Antibody substitutions at a methionine-rich surface of azurin iso-2

The antibody Fv described here covered a largely nonpolar surface of azurin iso-2 from Methylomonas sp. Several loops and a short helical stretch form this patch, in which methionines, prolines and glycines lie beside a more polar, threonine-rich edge. The structures and binding changes that follow were computed from predicted interfaces, and none was measured.

Target sequence: ASCETTVTSGDTMTYSTRSISVPASCAEFTVNFEHKGHMPKTGMGHNWVLAKSADVGDVAKEGAHAGADNNFVTPGDKRVIAFTPIIGGGEKTSVKFKVSALSKDEAYTYFCSYPGHFSMMRGTLKLEE

Starting Fv: VH: QVQLVQSGAEVKKPGSSVKVSCKASGYTFIFYPVSWVRQAPGQGLEYLGIIFPVEGFTNYNEKFKGRVTITADKSTSTAYMELSSLRSEDTAVYYCARVSLVYDDDSSGIDVWGQGTMVTVSS VL: DVVMTQSPLSLPVTLGQPASISCRSSQSLLERDGNTLLYWFQQRPGQSPRRLIYKVSNRASGVPDRFSGSGSGTDFTLKISRVEAEDVGVYYCMQMLQLPWTFGQGTKLEIK

Predicted structure:
Amino acid sequence: ASCETTVTSGDTMTYSTRSISVPASCAEFTVNFEHKGHMPKTGMGHNWVLAKSADVGDVAKEGAHAGADNNFVTPGDKRVIAFTPIIGGGEKTSVKFKVSALSKDEAYTYFCSYPGHFSMMRGTLKLEE
Amino acid sequence: QVQLVQSGAEVKKPGSSVKVSCKASGYTFIFYPVSWVRQAPGQGLEYLGIIFPVEGFTNYNEKFKGRVTITADKSTSTAYMELSSLRSEDTAVYYCARVSLVYDDDSSGIDVWGQGTMVTVSS
Amino acid sequence: DVVMTQSPLSLPVTLGQPASISCRSSQSLLERDGNTLLYWFQQRPGQSPRRLIYKVSNRASGVPDRFSGSGSGTDFTLKISRVEAEDVGVYYCMQMLQLPWTFGQGTKLEIK
Repeated sequence: ASCETTVTSGDTMTYSTRSISVPASCAEFTVNFEHKGHMPKTGMGHNWVLAKSADVGDVAKEGAHAGADNNFVTPGDKRVIAFTPIIGGGEKTSVKFKVSALSKDEAYTYFCSYPGHFSMMRGTLKLEE
Repeated sequence: QVQLVQSGAEVKKPGSSVKVSCKASGYTFIFYPVSWVRQAPGQGLEYLGIIFPVEGFTNYNEKFKGRVTITADKSTSTAYMELSSLRSEDTAVYYCARVSLVYDDDSSGIDVWGQGTMVTVSS
Repeated sequence: DVVMTQSPLSLPVTLGQPASISCRSSQSLLERDGNTLLYWFQQRPGQSPRRLIYKVSNRASGVPDRFSGSGSGTDFTLKISRVEAEDVGVYYCMQMLQLPWTFGQGTKLEIK
């Protein structure tokens, strides 16, 4: 069981996967995020933002108001478990988070917070034992 | 209902400029790029450019680079295309179109077109 | 730029007979997630274009099942199994793999 995964995106509003399983044996989990497209981040920017599924609507809505300089994530938002910066075509980033922030009794969603991407660009994340 | 409503027909002299508006309704304007396409009489479709309204990124067909400017006004949900230094060859119907770049089978591609704006360039 | 080439440019067809329109791109339209970004539009006389087929073979909502799309890589085909009078118009293929997006020259379908 790997404590790391790679998620890719491109010049459409899609991730390479719709689900991520995080092994409970991991102390930390790393998401490597790559934009394989050609458009700049100002046109087709993407990030990877993790929150409880119940919170994602409000996180995305409030994040849109935080603006591009804040990667469309409200600074200090305690509902955000992890997030990457917004990246454009040809760029890569990563984020690491503590697995202890997850509970097997909770539903988690990862999504792109770039305005207009949230409703279609998302997937589920869960803790597995 | 998603609609794109364009400004009315224009008659222009060579060397002048034209600015065509495209008012969007029935959806969240900043969530979708707006593209501009023209069609000269009896001719095919030709891409002019696109705007991504969130941060104002534009891309233009190099054939028109320097003469075309595409803008968007988020507060009025309106896109604009301005073509300068008009020539008789620029006589065409100009369309705006909504673009979806999501992986949704029903919405992919150019899914809504405006009604078109005839621009006639004559001396 | 990706060049899109249609043939034929003029297509007279007898009512009730099949029609076939070819579109070739100067490079593969397959993107890395497995989508092939080839689109077909229909423009009836005096109207704006409308989306007919998206991503090679998917009919847009409201498009009759006599229309079908096929192809891969650089070679694509639009077929009409039995041409009806309402099918008169110009058909365009378009690629959305990379900017600037480009159209084929158009194929004018007429009833002879």

Numbering runs sequentially along each chain rather than by an antibody scheme, and residues without a heavy-chain or light-chain label belong to azurin. At the start, heavy-chain F31 lay against P115 and G116, while the CDR-H2 loop spanned M39, P40, T42, G43, Y114 and P115. CDR-H3 met M13, M44 and M120, and the light chain reached S9, T14, K36 and M39. Each candidate was compared with the parent sequence, meaning the best design up to that point.

1. With heavy-chain L101T/D104W, affinity for azurin was predicted to fall sharply. The leucine had rested on M44 and shared a backbone hydrogen bond with M13, whereas the threonine touched both methionines without that bond. The tryptophan settled against M120, which the aspartate had only grazed. Hydrogen bonds to T12 and H38 appeared elsewhere, but light-chain E31 came near the similarly charged D11. A small polar side chain may suit the methionines poorly, although the tryptophan could also have been responsible. Neither substitution was kept.

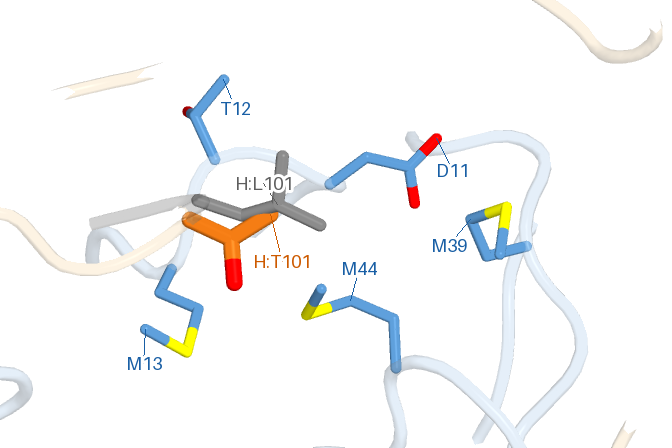
Heavy-chain L101T is shown with the old side chain in gray, the new one in orange, and azurin D11, T12, M13, M39 and M44 in blue. Throughout, dashed lines are the polar contacts of just the one model drawn; some don't hold up in repeat predictions, and the text doesn't count them.

2. For the heavy-chain F52H/V54I candidate, predicted affinity declined steeply. In the parent sequence, the phenylalanine covered M39 and G43, and the valine sat against Y114 and P115. The candidate could not be placed reliably on azurin, so its contacts were unknown. Glycine leaves the backbone open to a flat nonpolar ring, and the smaller, more polar histidine may have covered G43 less well, but the extra bulk of isoleucine was another possible cause. The pair was dropped.

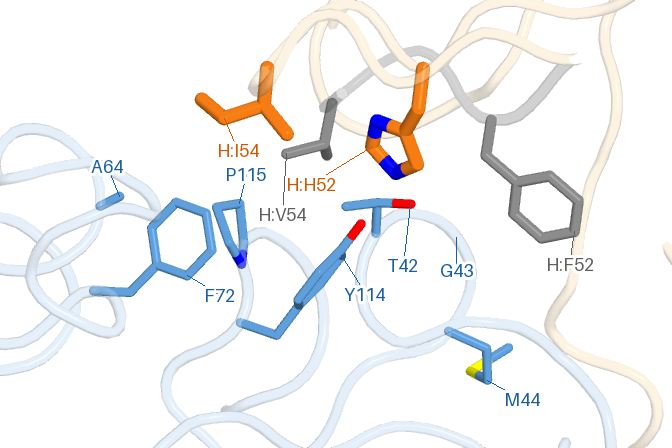
Heavy-chain F52H/V54I appears with azurin T42, G43, M44, F72, Y114 and P115.

3. As a result of heavy-chain F31S/F57I, computed affinity decreased greatly. Two aromatic rings were removed together, one from P115 and G116 and the other from P40, T42 and G43, and no dependable model of the complex emerged. Such rings stack well on proline and glycine, which plausibly explained the loss, though the share of each was unresolved. The parent sequence stood.

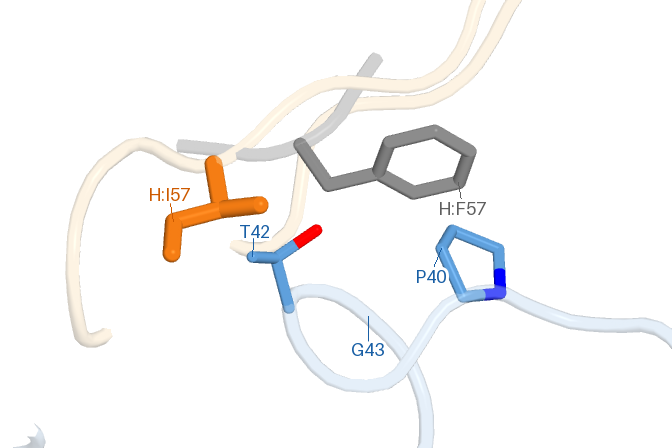
Heavy-chain F57I is drawn with azurin P40, T42 and G43.

4. When the binder carried heavy-chain V102G, its affinity was expected to hold steady. The valine had fitted against M13 and M120, and glycine scarcely reached either. Heavy-chain D105 now leaned on M120, perhaps compensating in part. The valine side chain therefore seemed dispensable, but with no clear gain the substitution was not adopted.

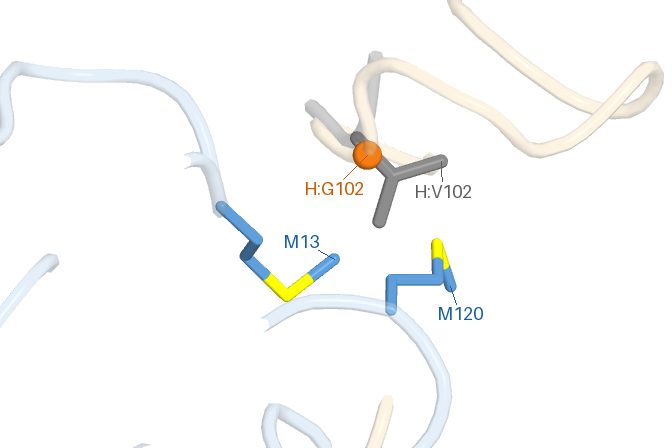
Heavy-chain V102G is shown beside azurin M13 and M120.

5. For the light-chain R32S candidate, modelled affinity stayed about level. This CDR-L1 arginine had lain along S9 and K36 and hydrogen-bonded to the S9 backbone, while serine merely brushed K36. Its neighbours may have made up the difference, since light-chain E31 bonded to the D11 backbone, despite their like charges, and light-chain D33 bonded to T12. The parent sequence was retained.

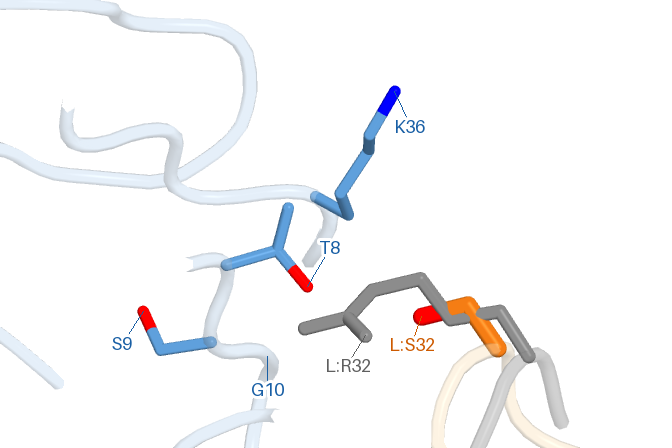
Light-chain R32S appears with azurin T8, S9, G10 and K36.

6. Following heavy-chain F57Y/V102L, predicted affinity was essentially unchanged. Tyrosine covered P40, T42 and G43 as phenylalanine had, and leucine took over the valine's contacts with M13 and M120. Heavy-chain Y103 gained a hydrogen bond to T12, while light-chain L99 left M39. Both substitutions preserved the character of the side chain, which probably explained the tolerance, and neither was carried forward.

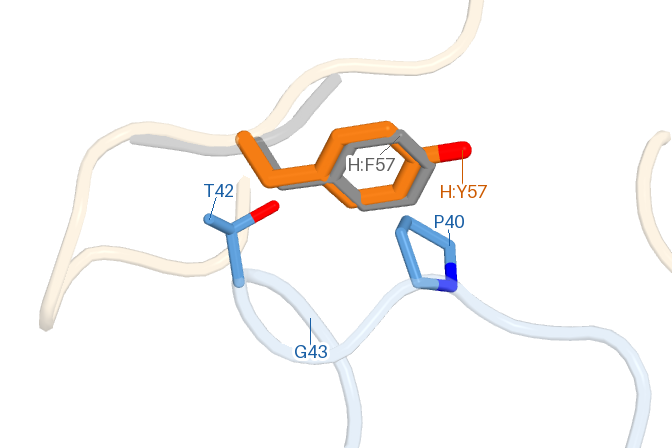
Heavy-chain F57Y is drawn beside azurin P40, T42 and G43.

7. With heavy-chain L101F and light-chain E31D, affinity was predicted to rise. The phenylalanine reached M39 as well as M44, although the leucine's backbone hydrogen bond to M13 was not seen and light-chain L99 lost contact with M39. Neither acid at light-chain position 31 touched azurin consistently. Aromatic rings associate favorably with methionine, making the phenylalanine the likelier contributor, but it was not tested alone. This candidate became the parent sequence.

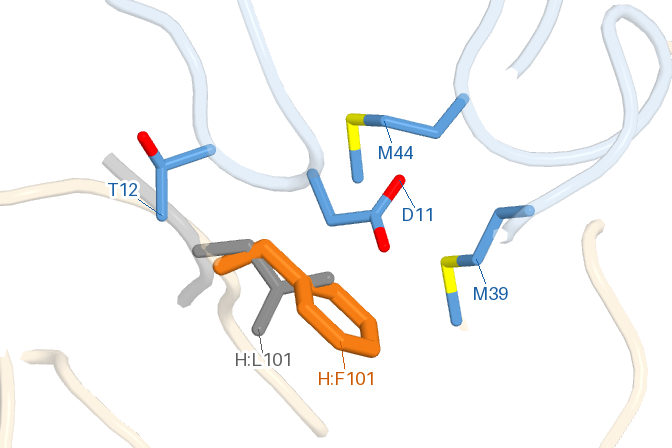
Heavy-chain L101F is shown with azurin D11, T12, M39 and M44.

8. For the candidate combining heavy-chain V102G and light-chain R32S, computed affinity improved. Glycine again gave up most contact with M13 and M120, and heavy-chain D105 again met M120. The serine kept the hydrogen bond that arginine made to the K36 backbone in this parent sequence, and also nestled against that residue. Each substitution had been neutral alone in the starting Fv, and the contacts did not clearly explain the gain. Smaller side chains may have helped the loops settle in the new background. Both were kept.

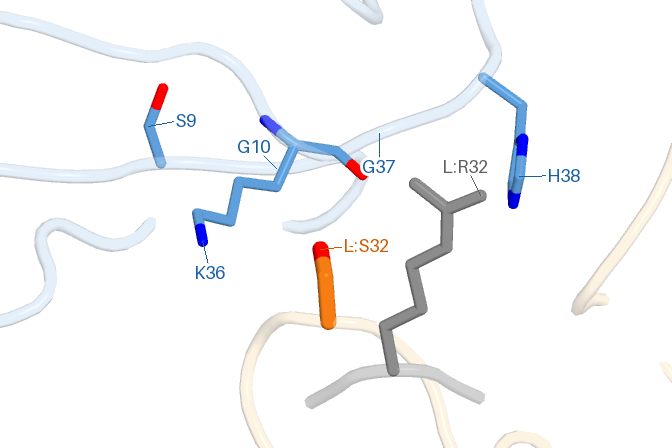
Light-chain R32S appears with azurin S9, G10, K36, G37 and H38.

9. As a result of heavy-chain F52N/G102I, modelled affinity decreased sharply. Polar asparagine replaced the ring over M39 and G43, isoleucine added bulk near M13 and M120, and the binding orientation became uncertain. Because valine and leucine had both been accommodated at heavy-chain position 102, loss of the phenylalanine was the more probable cause. The candidate was set aside.

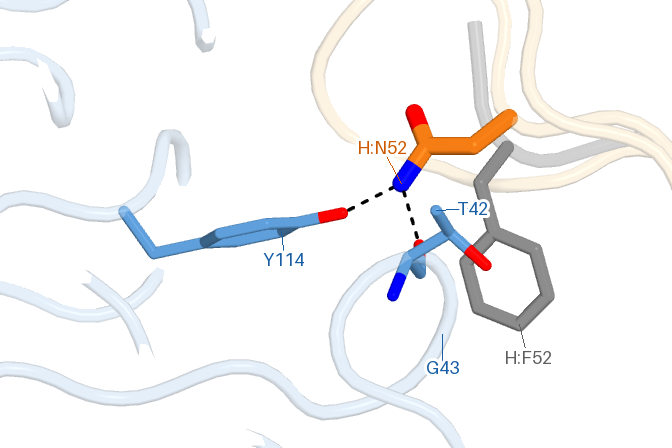
Heavy-chain F52N is shown with azurin T42, G43 and Y114, with the old binder superimposed on the new pose.

10. When the binder carried heavy-chain F31V, its affinity was expected to remain about the same. Valine retained G116 but no longer reached P115. CDR-H3 also shifted, with heavy-chain Y103 gaining M13, H117 and S119 while heavy-chain F101 lost M39. A ring thus appeared unnecessary at this CDR-H1 position, so the loss in candidate 3 may have arisen from the polar serine or from heavy-chain F57I. The parent sequence did not change.

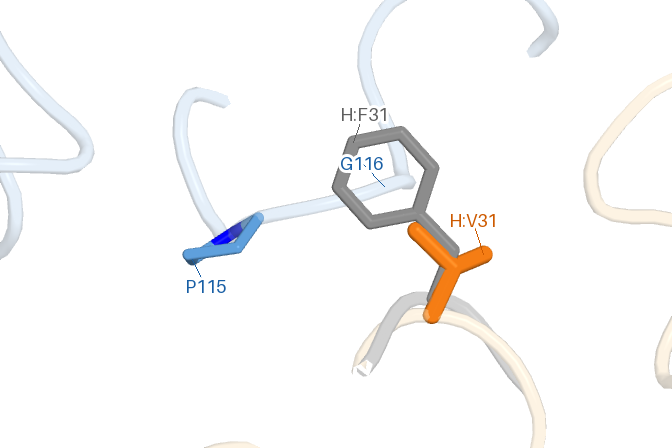
Heavy-chain F31V is drawn with azurin P115 and G116.

11. For the heavy-chain F52L/Y103F candidate, predicted affinity declined greatly. The original phenylalanine had covered M39 and G43 and the tyrosine had rested on T14, but no trustworthy placement was found for the new binder. Histidine, asparagine and now nonpolar leucine at heavy-chain position 52 had all accompanied large losses. This suggested a need for the size and flatness of the phenyl ring, although each came with a second substitution. Neither change was retained.

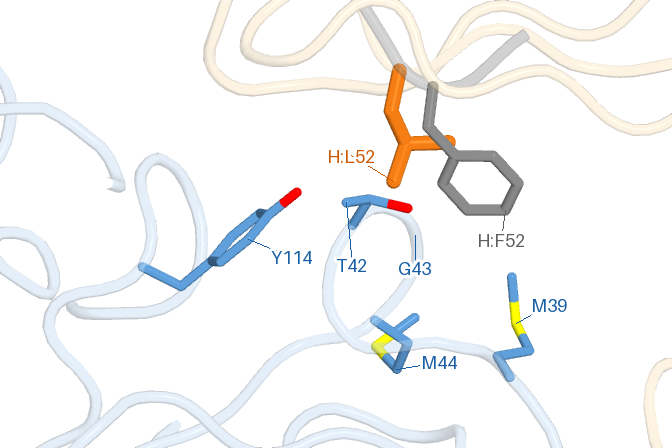
Heavy-chain F52L appears with azurin M39, T42, G43, M44 and Y114.

12. As a result of light-chain W101Y, computed affinity increased slightly. The CDR-L3 tryptophan had made no consistent contact, whereas tyrosine just reached M39. Heavy-chain F101, which had a backbone hydrogen bond to M13 in the parent sequence, exchanged it for packing against that residue, and heavy-chain D105 left M120. The smaller ring may have eased the fit around the methionines. The substitution joined the parent sequence.

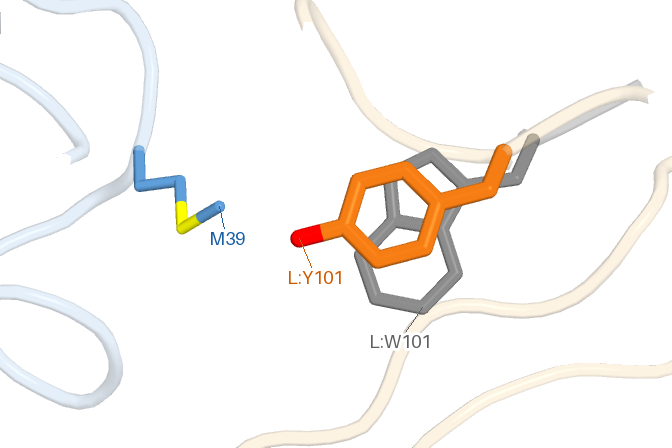
Light-chain W101Y is shown beside azurin M39.

13. With heavy-chain E55L and light-chain S32Y, affinity was predicted to hold steady. Leucine kept the glutamate's contacts with T42, A68 and Y114 but could not hydrogen-bond to Y114. Where serine had only skimmed G10, tyrosine spread over T8, S9, G10 and T14 and formed hydrogen bonds with G10, T12 and T14. Heavy-chain D104 gained a salt bridge to R18, while light-chain D33 lost its bond to T12. Gains and losses may have cancelled, and the pair was not adopted.

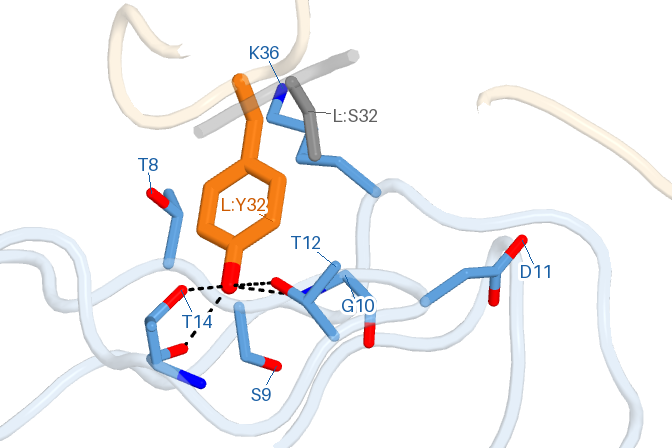
Light-chain S32Y is drawn with azurin T8, S9, G10, T12 and T14.

14. For the candidate with heavy-chain E55F and light-chain D33Q, modelled affinity declined. Phenylalanine added contact with F72 but gave up the hydrogen bond to Y114. The longer glutamine traded the aspartate's bonds with T12 and T14 for bonds to T8 and the backbone of S9 and S16. Since candidate 13 had lost the Y114 bond without a net penalty, the bulk of the ring or the displaced light-chain bonds seemed likelier explanations. The parent sequence was kept.

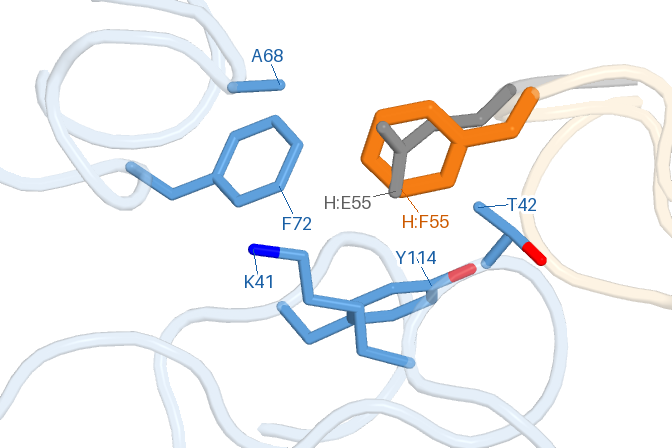
Heavy-chain E55F appears with azurin K41, T42, A68, F72 and Y114.

15. As a result of heavy-chain V54I and light-chain Y101W, predicted affinity decreased. Isoleucine met F72, Y114 and P115 just as valine had, but the adjacent heavy-chain E55 no longer lay against Y114. The restored tryptophan lost the faint M39 contact, light-chain L99 also left M39, and heavy-chain F101 withdrew from M13. Reversing the slight gain of candidate 12 probably contributed, and crowding by isoleucine may have added to the loss. Neither substitution was kept.

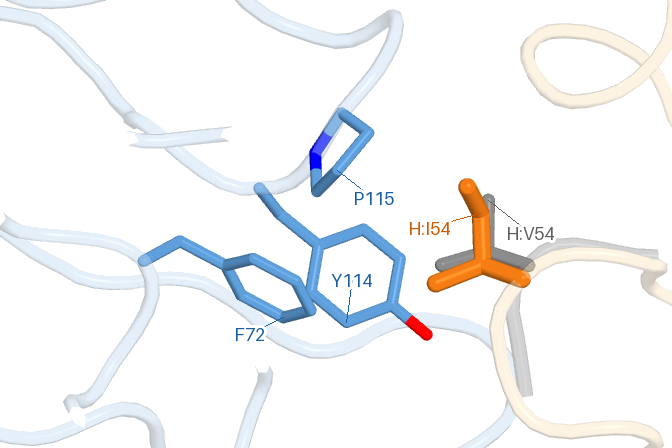
Heavy-chain V54I is shown with azurin F72, Y114 and P115.

The best design overall was candidate 12, which carried heavy-chain L101F/V102G and light-chain E31D/R32S/W101Y. Its interface was modelled with confidence, and it was predicted to bind far better than the starting Fv.

Final Fv: VH: QVQLVQSGAEVKKPGSSVKVSCKASGYTFIFYPVSWVRQAPGQGLEYLGIIFPVEGFTNYNEKFKGRVTITADKSTSTAYMELSSLRSEDTAVYYCARVSFGYDDDSSGIDVWGQGTMVTVSS VL: DVVMTQSPLSLPVTLGQPASISCRSSQSLLDSDGNTLLYWFQQRPGQSPRRLIYKVSNRASGVPDRFSGSGSGTDFTLKISRVEAEDVGVYYCMQMLQLPYTFGQGTKLEIK

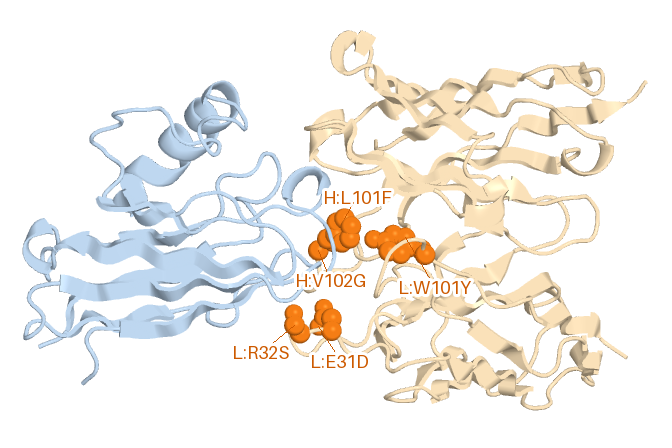
The whole final complex is shown with azurin in pale blue, the binder in pale orange, and the side chains that differ from the start as orange spheres.

Taken together, the predictions favored aromatic rings over azurin's methionines and the adjoining proline and glycine surface. Heavy-chain F52 on M39 and G43 appeared the least replaceable, and heavy-chain F101 ended up against M13 and M44. Phenylalanine or tyrosine served at heavy-chain position 57, valine suited heavy-chain position 54, and phenylalanine or valine sufficed at heavy-chain position 31. Around this core, the favored design kept hydrogen bonds from heavy-chain E55 to Y114 and from light-chain D33 to T12 and T14. It paired small residues at heavy-chain position 102 and light-chain position 32, and tyrosine was slightly preferred to tryptophan at light-chain position 101.

The predictions argued against replacing heavy-chain F52, removing the rings at heavy-chain positions 31 and 57 together, introducing heavy-chain L101T/D104W, or combining heavy-chain E55F with light-chain D33Q. All of these cautions rested on paired substitutions. Additional contacts at the polar edge did not guarantee a higher predicted affinity.